Engineer: A tryptophan sits on a strand at this site on the bacterial cytochrome c biogenesis protein CcdA. The binder is an antibody Fv.

Target: MSKIIVIFVTASSLDEARKIGQTLVEEGLVACCNIVQMVESIFKWQGKLNIEREVLMIFKTREEKFDTVEKRIKQLHSYEVPEIIAIPITQGSKSYLDWVVNQVTA

Starting design: VH: EVQLVQSGAEVKKPGASVKVSCKASGYTSIGFYIHWVRQAPGQGLEWIGGIHALTGTAYYRRKFQGRVTMTADTSTSTVYMELSSLRSEDTAVYYCARVRKPFRPSYRYFDYWGQGTLVTVSS VL: DVQVTQSPSSLSASVGDRVTITCRSSQSLTDDYGRNDLSWYLHKPGKAPQLLIYDTSNRASGVPDRFSGSGSGTDFTLTISSLQPEDFATYYCLQTLENLATFGQGTKVEIK

Predicted structure:
Amino acid sequence: MSKIIVIFVTASSLDEARKIGQTLVEEGLVACCNIVQMVESIFKWQGKLNIEREVLMIFKTREEKFDTVEKRIKQLHSYEVPEIIAIPITQGSKSYLDWVVNQVTA
Amino acid sequence: EVQLVQSGAEVKKPGASVKVSCKASGYTSIGFYIHWVRQAPGQGLEWIGGIHALTGTAYYRRKFQGRVTMTADTSTSTVYMELSSLRSEDTAVYYCARVRKPFRPSYRYFDYWGQGTLVTVSS
Amino acid sequence: DVQVTQSPSSLSASVGDRVTITCRSSQSLTDDYGRNDLSWYLHKPGKAPQLLIYDTSNRASGVPDRFSGSGSGTDFTLTISSLQPEDFATYYCLQTLENLATFGQGTKVEIK
Repeated sequence: MSKIIVIFVTASSLDEARKIGQTLVEEGLVACCNIVQMVESIFKWQGKLNIEREVLMIFKTREEKFDTVEKRIKQLHSYEVPEIIAIPITQGSKSYLDWVVNQVTA
Repeated sequence: EVQLVQSGAEVKKPGASVKVSCKASGYTSIGFYIHWVRQAPGQGLEWIGGIHALTGTAYYRRKFQGRVTMTADTSTSTVYMELSSLRSEDTAVYYCARVRKPFRPSYRYFDYWGQGTLVTVSS
Repeated sequence: DVQVTQSPSSLSASVGDRVTITCRSSQSLTDDYGRNDLSWYLHKPGKAPQLLIYDTSNRASGVPDRFSGSGSGTDFTLTISSLQPEDFATYYCLQTLENLATFGQGTKVEIK
């Protein structure tokens, strides 16, 4: 049984996040995409503190799909170095996790 | 290496339309932004508008609203700018330029430019 | 609409001179995140414009360190510390605020 992961991806605009999310779901790479329309991102870049408004995408998919998902997001994303990180789902409702597995292509 | 290659020079009559292309190569992503800038003879640079190639979302300077349309063809990595109802003052060199987003910071600056397309509008 | 005015409109200078060009906007260019989205470009006839400075003070890749930018809010400056033969060109500032952009009218730097 393959493990299920949550993948977090940030984008600069809602329109971009919607297009990326829609594309990955349509291609069967992820089961779904939740979009949080605004997050504040605080970080240092080139010696300066930055505060950015971003959009957060939350994907659910099979663990073995991460490399394919990462490659596809990099092909669609406007950032040269996008944030693409994952965590394992250690527990979830069986019916929901079964649905996730069934939506993602082998 | 990133390159922006524009279509060739055009000669048009007043009232016609022109469609200039800008093909991007050397990118691994189709999520790029392209802006259009022109320079009429003896004038400075003038921003026209921009488009996100993946989403097709476009923004136009108010002066050009209603006369300009920007579109993208992601299968060919090509962006188009069409300007209608041409007048003699639309004679200019038209440039496409890329907005770079190297990392999370969203800066709006044009780091790569096409070679320019001369559009001449004459009666 | 944001208006952007450069000063001077033109200047004559010799190789080795220090050159200062100013850019003033009708509105503060400070965005919601405290950044000033102003960039500087060099343009020669028959060539595409070339990015020099972005985010007010950051030099673009390959731009010599004789070019520097400064400013905030409404007032911005491009400085060329020691003018070289290849620096005779027209210089433009570009402001971006929200989804719109505006070039200054340009400053022509000519050989004396």

Analyst: Every structure and outcome here is computed, and none has been checked by experiment. Numbering is sequential along each chain, not by an antibody scheme. Binder residues carry VH or VL; all others are the target's.

Engineer: True or false: VH L54V/P102A/F103Y strengthens binding.

Analyst: False; predicted binding gets far weaker. VH Leu54 lies against Lys19 and Leu76, VH Pro102 shares a backbone hydrogen bond with Val81, and VH Phe103 nestles among Phe43, Trp45 and Val81. The mutant cannot be placed reliably, and no single mutation can be blamed.

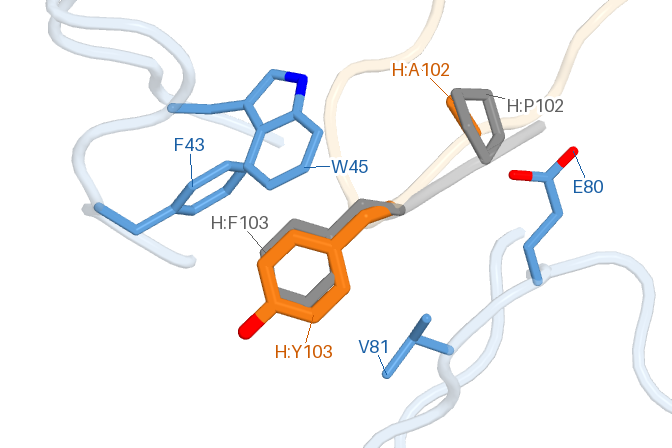
VH P102A/F103Y near Phe43, Trp45, Glu80 and Val81, with old side chains gray, new ones orange and target residues blue. Each close-up shows one of several predicted models, with close polar atoms joined by dashes; the text follows the consensus of the predictions, so the two can differ.

Engineer: Gain, loss or no change from VL R35Y?

Analyst: A large predicted loss. VL Arg35 forms a salt bridge with Glu52. Tyrosine removes the charge and adds a bulky ring, but with the mutant's position uncertain, either could be responsible.

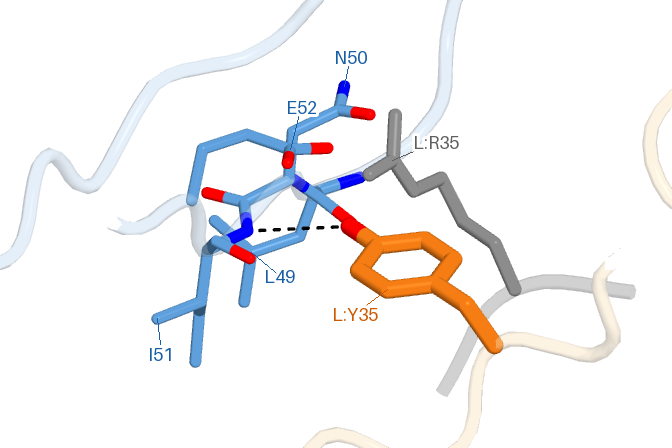
VL R35Y with Leu49, Asn50, Ile51 and Glu52.

Engineer: True or false: VH R98K/P102H with VL Y33E would boost affinity.

Analyst: False; modelled affinity goes down. VH Arg98 pairs with Glu80, VH Pro102 bonds to Val81, and VL Tyr33 covers Ile51, Glu52 and Arg53. A new glutamate might repel Glu52, though no dependable structure supports that, and the mutations come together.

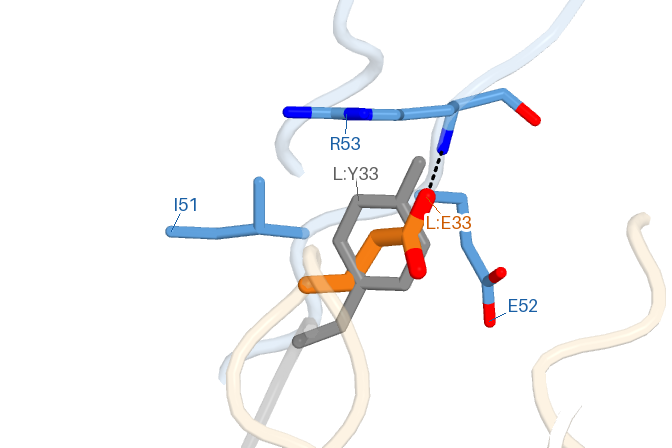
VL Y33E with Ile51, Glu52 and Arg53.

Engineer: Can I order VH R104P without worrying about losing binding?

Analyst: No, binding is expected to drop. VH Arg104 rests on Phe43 and forms salt bridges with Glu54 and Glu83. The new arrangement is unclear, but proline cannot pair with those acids.

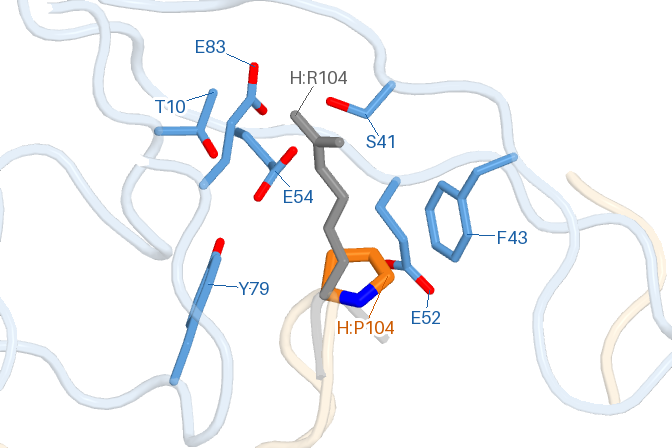
VH R104P with Phe43, Glu54, Tyr79 and Glu83.

Engineer: VH F103W: good idea or bad idea?

Analyst: Bad idea; predicted binding drops. The larger ring keeps Trp45 and Val81 but loses Phe43, and VH Lys101 slips off Tyr79. Phenylalanine seems to fit this hydrophobic patch better.

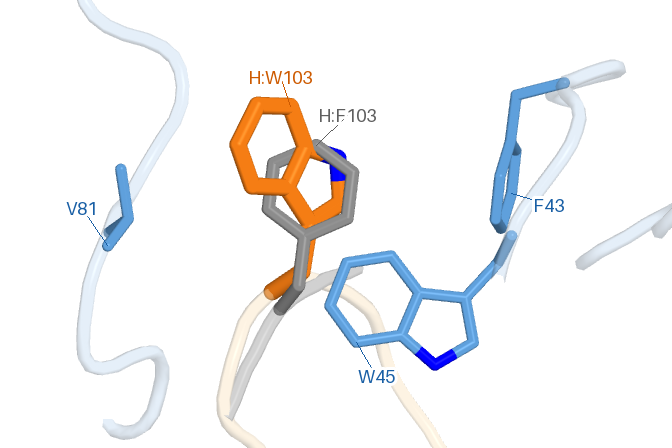
VH F103W with Phe43, Trp45 and Val81.

Engineer: True or false: VH G31I changes binding very little.

Analyst: False; computed binding deteriorates sharply. VH Gly31 skims the stretch from Gln75 to Ser78. The mutant has no trustworthy placement, perhaps because a branched side chain finds no room there.

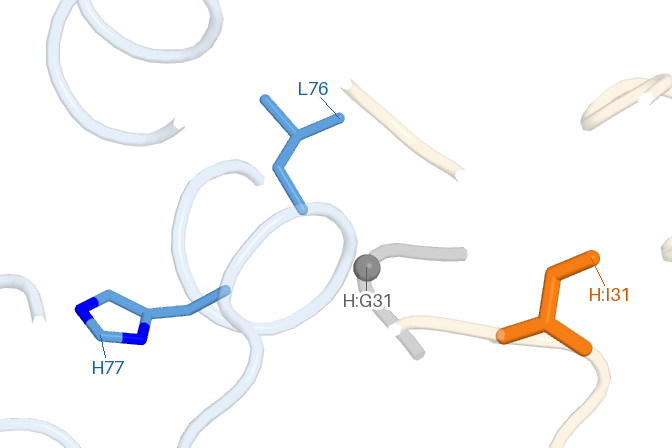
VH G31I, laid onto the earlier design's pose, with Leu76 and His77.

Engineer: True or false: VH S29E/R104V with VL Y33K strengthens binding.

Analyst: False; predicted binding is much weaker. These mutations put at risk VH Ser29's hydrogen bonds to the Gln75 and His77 backbone, VH Arg104's salt bridges and VL Tyr33's packing. The mutant's contacts are unresolved, and the effects cannot be separated.

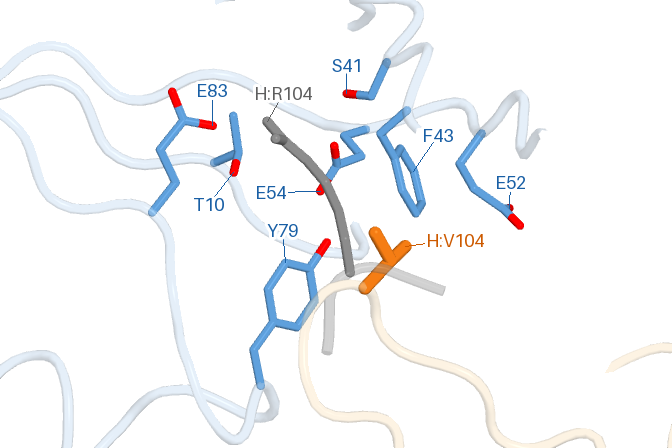
VH R104V with Phe43, Glu54, Tyr79 and Glu83.

Engineer: Gain, loss or no change from VH P105K?

Analyst: A predicted gain, so this replaces the start as the working design. Proline touches Phe43, whereas lysine reaches Ser12, Glu52 and Tyr79 and hydrogen-bonds to the Arg53 backbone. A long, positive side chain plausibly suits this acidic area, even though VL Tyr33 loses contacts with Arg53.

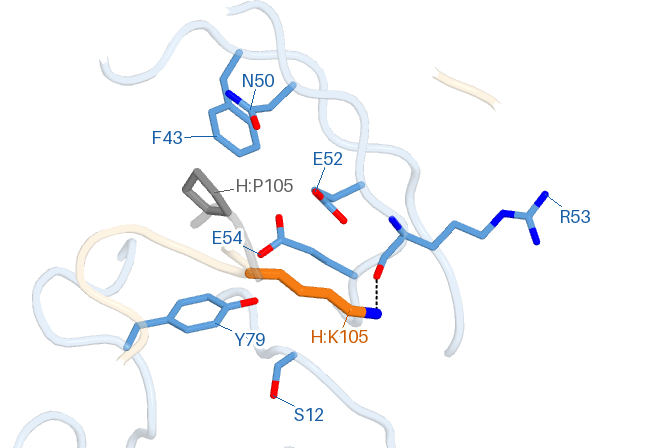
VH P105K with Ser12, Phe43, Glu52, Arg53 and Tyr79.

Engineer: True or false: VH G31P would boost affinity.

Analyst: False; expected affinity falls. Glycine grazes the target, while proline makes no lasting contact. VH Ile30 loses Gln75 and Leu76, and VH Ser29 loses His77; new CDR-H3 hydrogen bonds don't compensate. Together with isoleucine, this suggests CDR-H1 needs glycine's small size or flexibility.

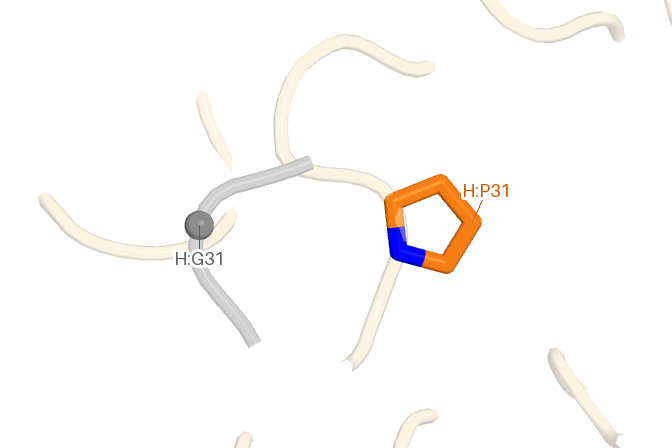
VH G31P, with the old binder laid onto the new pose and no target residue close enough to draw.

Engineer: Can I order VH H52Q without losing binding?

Analyst: Yes, binding is predicted to improve, and the mutation joins the working design. Both side chains hydrogen-bond to Glu16, and VL Tyr33 settles back against Arg53. The local contacts don't explain the gain.

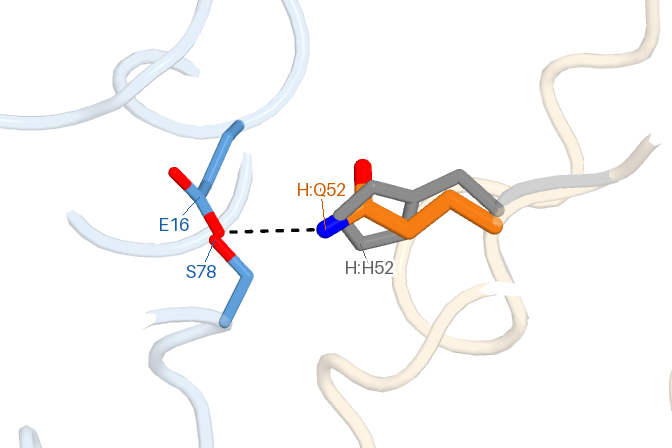
VH H52Q with Glu16 and Ser78.

Engineer: VL D32I: good idea or bad idea?

Analyst: Neither, really. Modelled binding holds about steady, and the mutation is not kept. A salt bridge with Arg53 gives way to a glancing touch, so that charge pair probably contributes little.

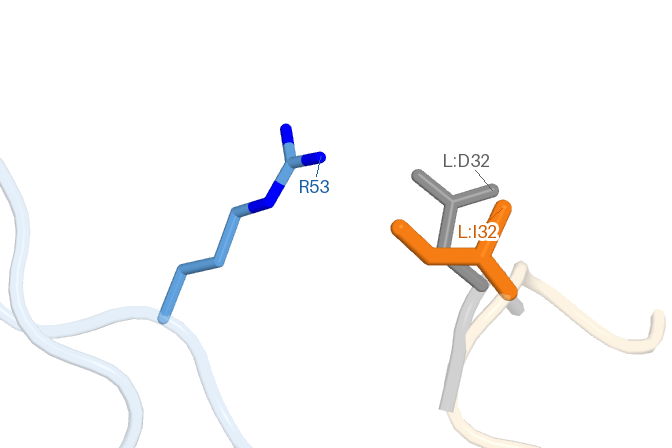
VL D32I with Arg53.

Engineer: True or false: compared with the working design, VH R100Y/F103L/K105Y changes binding very little.

Analyst: False; predicted binding deteriorates. VH Tyr100 gives up the Glu80 salt bridge, VH Leu103 misses Phe43, and VH Tyr105 trades hydrogen bonds to the target's backbone for packing against Phe43, Trp45 and Asn50. VH Gln52 also loses Glu16. Reduced positive charge may matter, but no mutation is isolated.

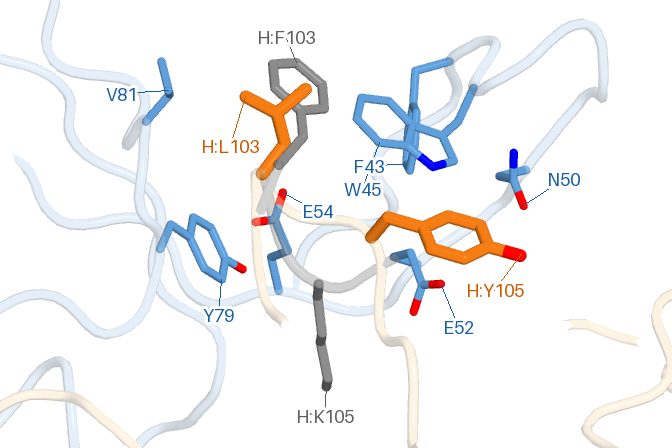
VH F103L/K105Y with Phe43, Trp45, Asn50 and Val81.

Engineer: True or false: VH R104S strengthens binding.

Analyst: False; computed binding weakens. Serine still touches Phe43 and hydrogen-bonds to Glu54, but arginine's salt bridges go, along with its bonds to Thr10 and Ser41. VH Lys105 also shifts away from Ser12. Reach and charge both appear useful here.

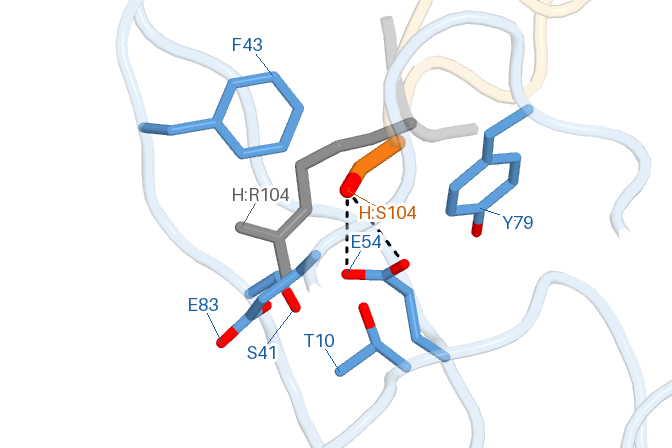
VH R104S with Thr10, Ser41, Phe43, Glu54 and Glu83.

Engineer: Gain, loss or no change from VH K101R/P102I/R104G?

Analyst: A predicted loss. VH Arg101 keeps Tyr79 and Glu80 but drops Ser78, while VH Ile102 gains Trp45 and a backbone bond to Val81. VH Gly104 only brushes the surface that arginine grips. That is the likeliest cause, given the serine and proline mutants.

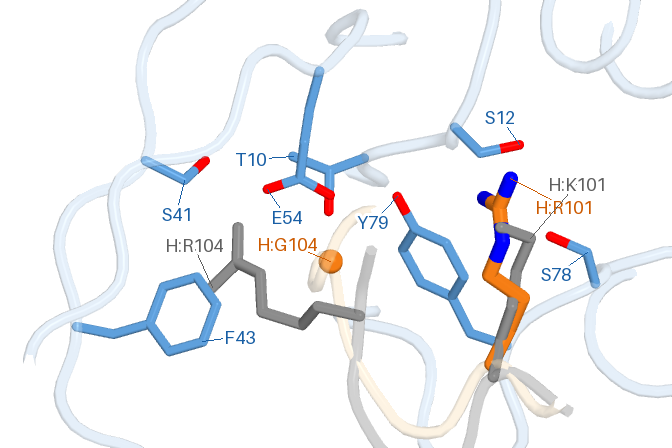
VH K101R/R104G with Phe43, Glu54, Ser78 and Tyr79.

Engineer: True or false: VH T57K/Y107Q with VL R35N would boost affinity.

Analyst: True, predicted affinity goes up, and all three enter the working design. VH Lys57 turns a hydrogen bond with Asp15 into a salt bridge, while VH Gln107 leaves Trp45 and VL Asn35 leaves Glu52. Elsewhere, VH Lys101 bonds to Ser12 and VH Lys105 moves to Asn50. Since the Glu52 bridge is dispensable here, VL R35Y may have suffered from bulk.

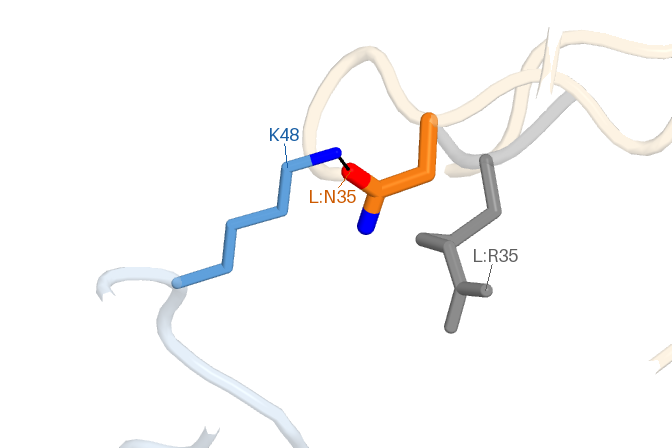
VL R35N with Lys48, the old binder laid onto the new pose.

Engineer: Can I order VH K57T without losing binding?

Analyst: Yes, binding is expected to hold about steady, though the working design keeps lysine. Threonine returns to hydrogen-bonding with Asp15, and VH Gly31 gains a backbone bond to Leu76. The previous gain therefore probably owes more to VH Y107Q, VL R35N or both than to the salt bridge.

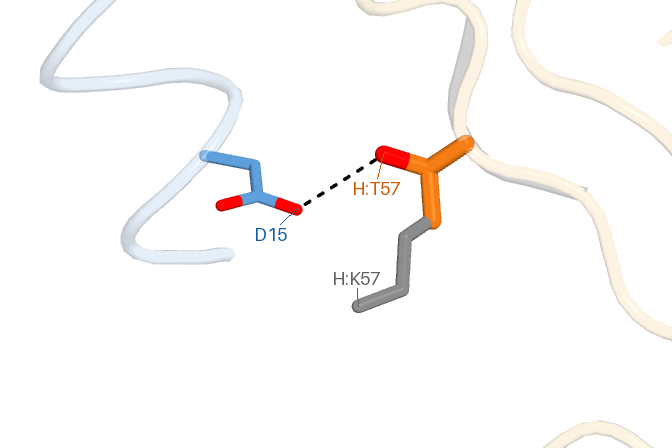
VH K57T with Asp15.

Engineer: Which design ranks best overall?

Analyst: The one carrying VH H52Q/T57K/P105K/Y107Q and VL R35N. It is predicted to bind far better than the start, with a confidently modelled interface.

Final design: VH: EVQLVQSGAEVKKPGASVKVSCKASGYTSIGFYIHWVRQAPGQGLEWIGGIQALTGKAYYRRKFQGRVTMTADTSTSTVYMELSSLRSEDTAVYYCARVRKPFRKSQRYFDYWGQGTLVTVSS VL: DVQVTQSPSSLSASVGDRVTITCRSSQSLTDDYGNNDLSWYLHKPGKAPQLLIYDTSNRASGVPDRFSGSGSGTDFTLTISSLQPEDFATYYCLQTLENLATFGQGTKVEIK

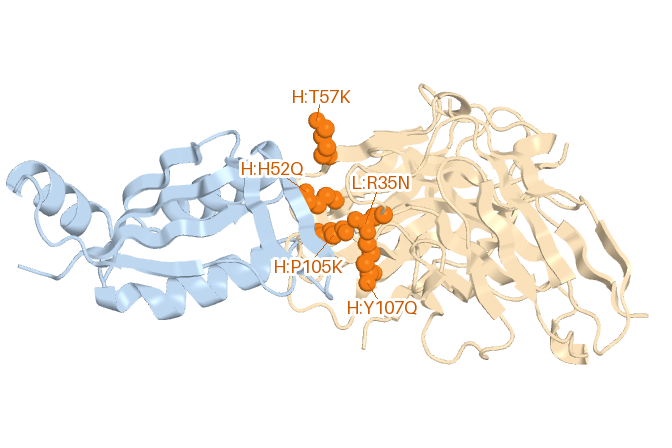
The final complex, target pale blue and binder pale orange, with side chains that differ from the start as orange spheres.

Engineer: What does this target want from a binder?

Analyst: The predictions favor a positively charged CDR-H3 around a well-fitted aromatic ring. VH Phe103 meets Phe43, Trp45 and Val81; VH Arg104 pairs with Glu54 and Glu83; VH Arg100 pairs with Glu80; and VH Lys101 and VH Lys105 supply hydrogen bonds. Nearby, hydrophobic VH Ile30 and VH Leu54 cover Leu76. Glutamine is preferred to histidine at VH 52, while VH 57 and VL 32 show some tolerance.

They disfavor replacing VH Gly31 or VH Arg104, enlarging VH Phe103 to tryptophan, and putting tyrosine at VL 35. Salt bridges to Asp15 and Arg53 appear optional, whereas those made by VH Arg104 look worth protecting.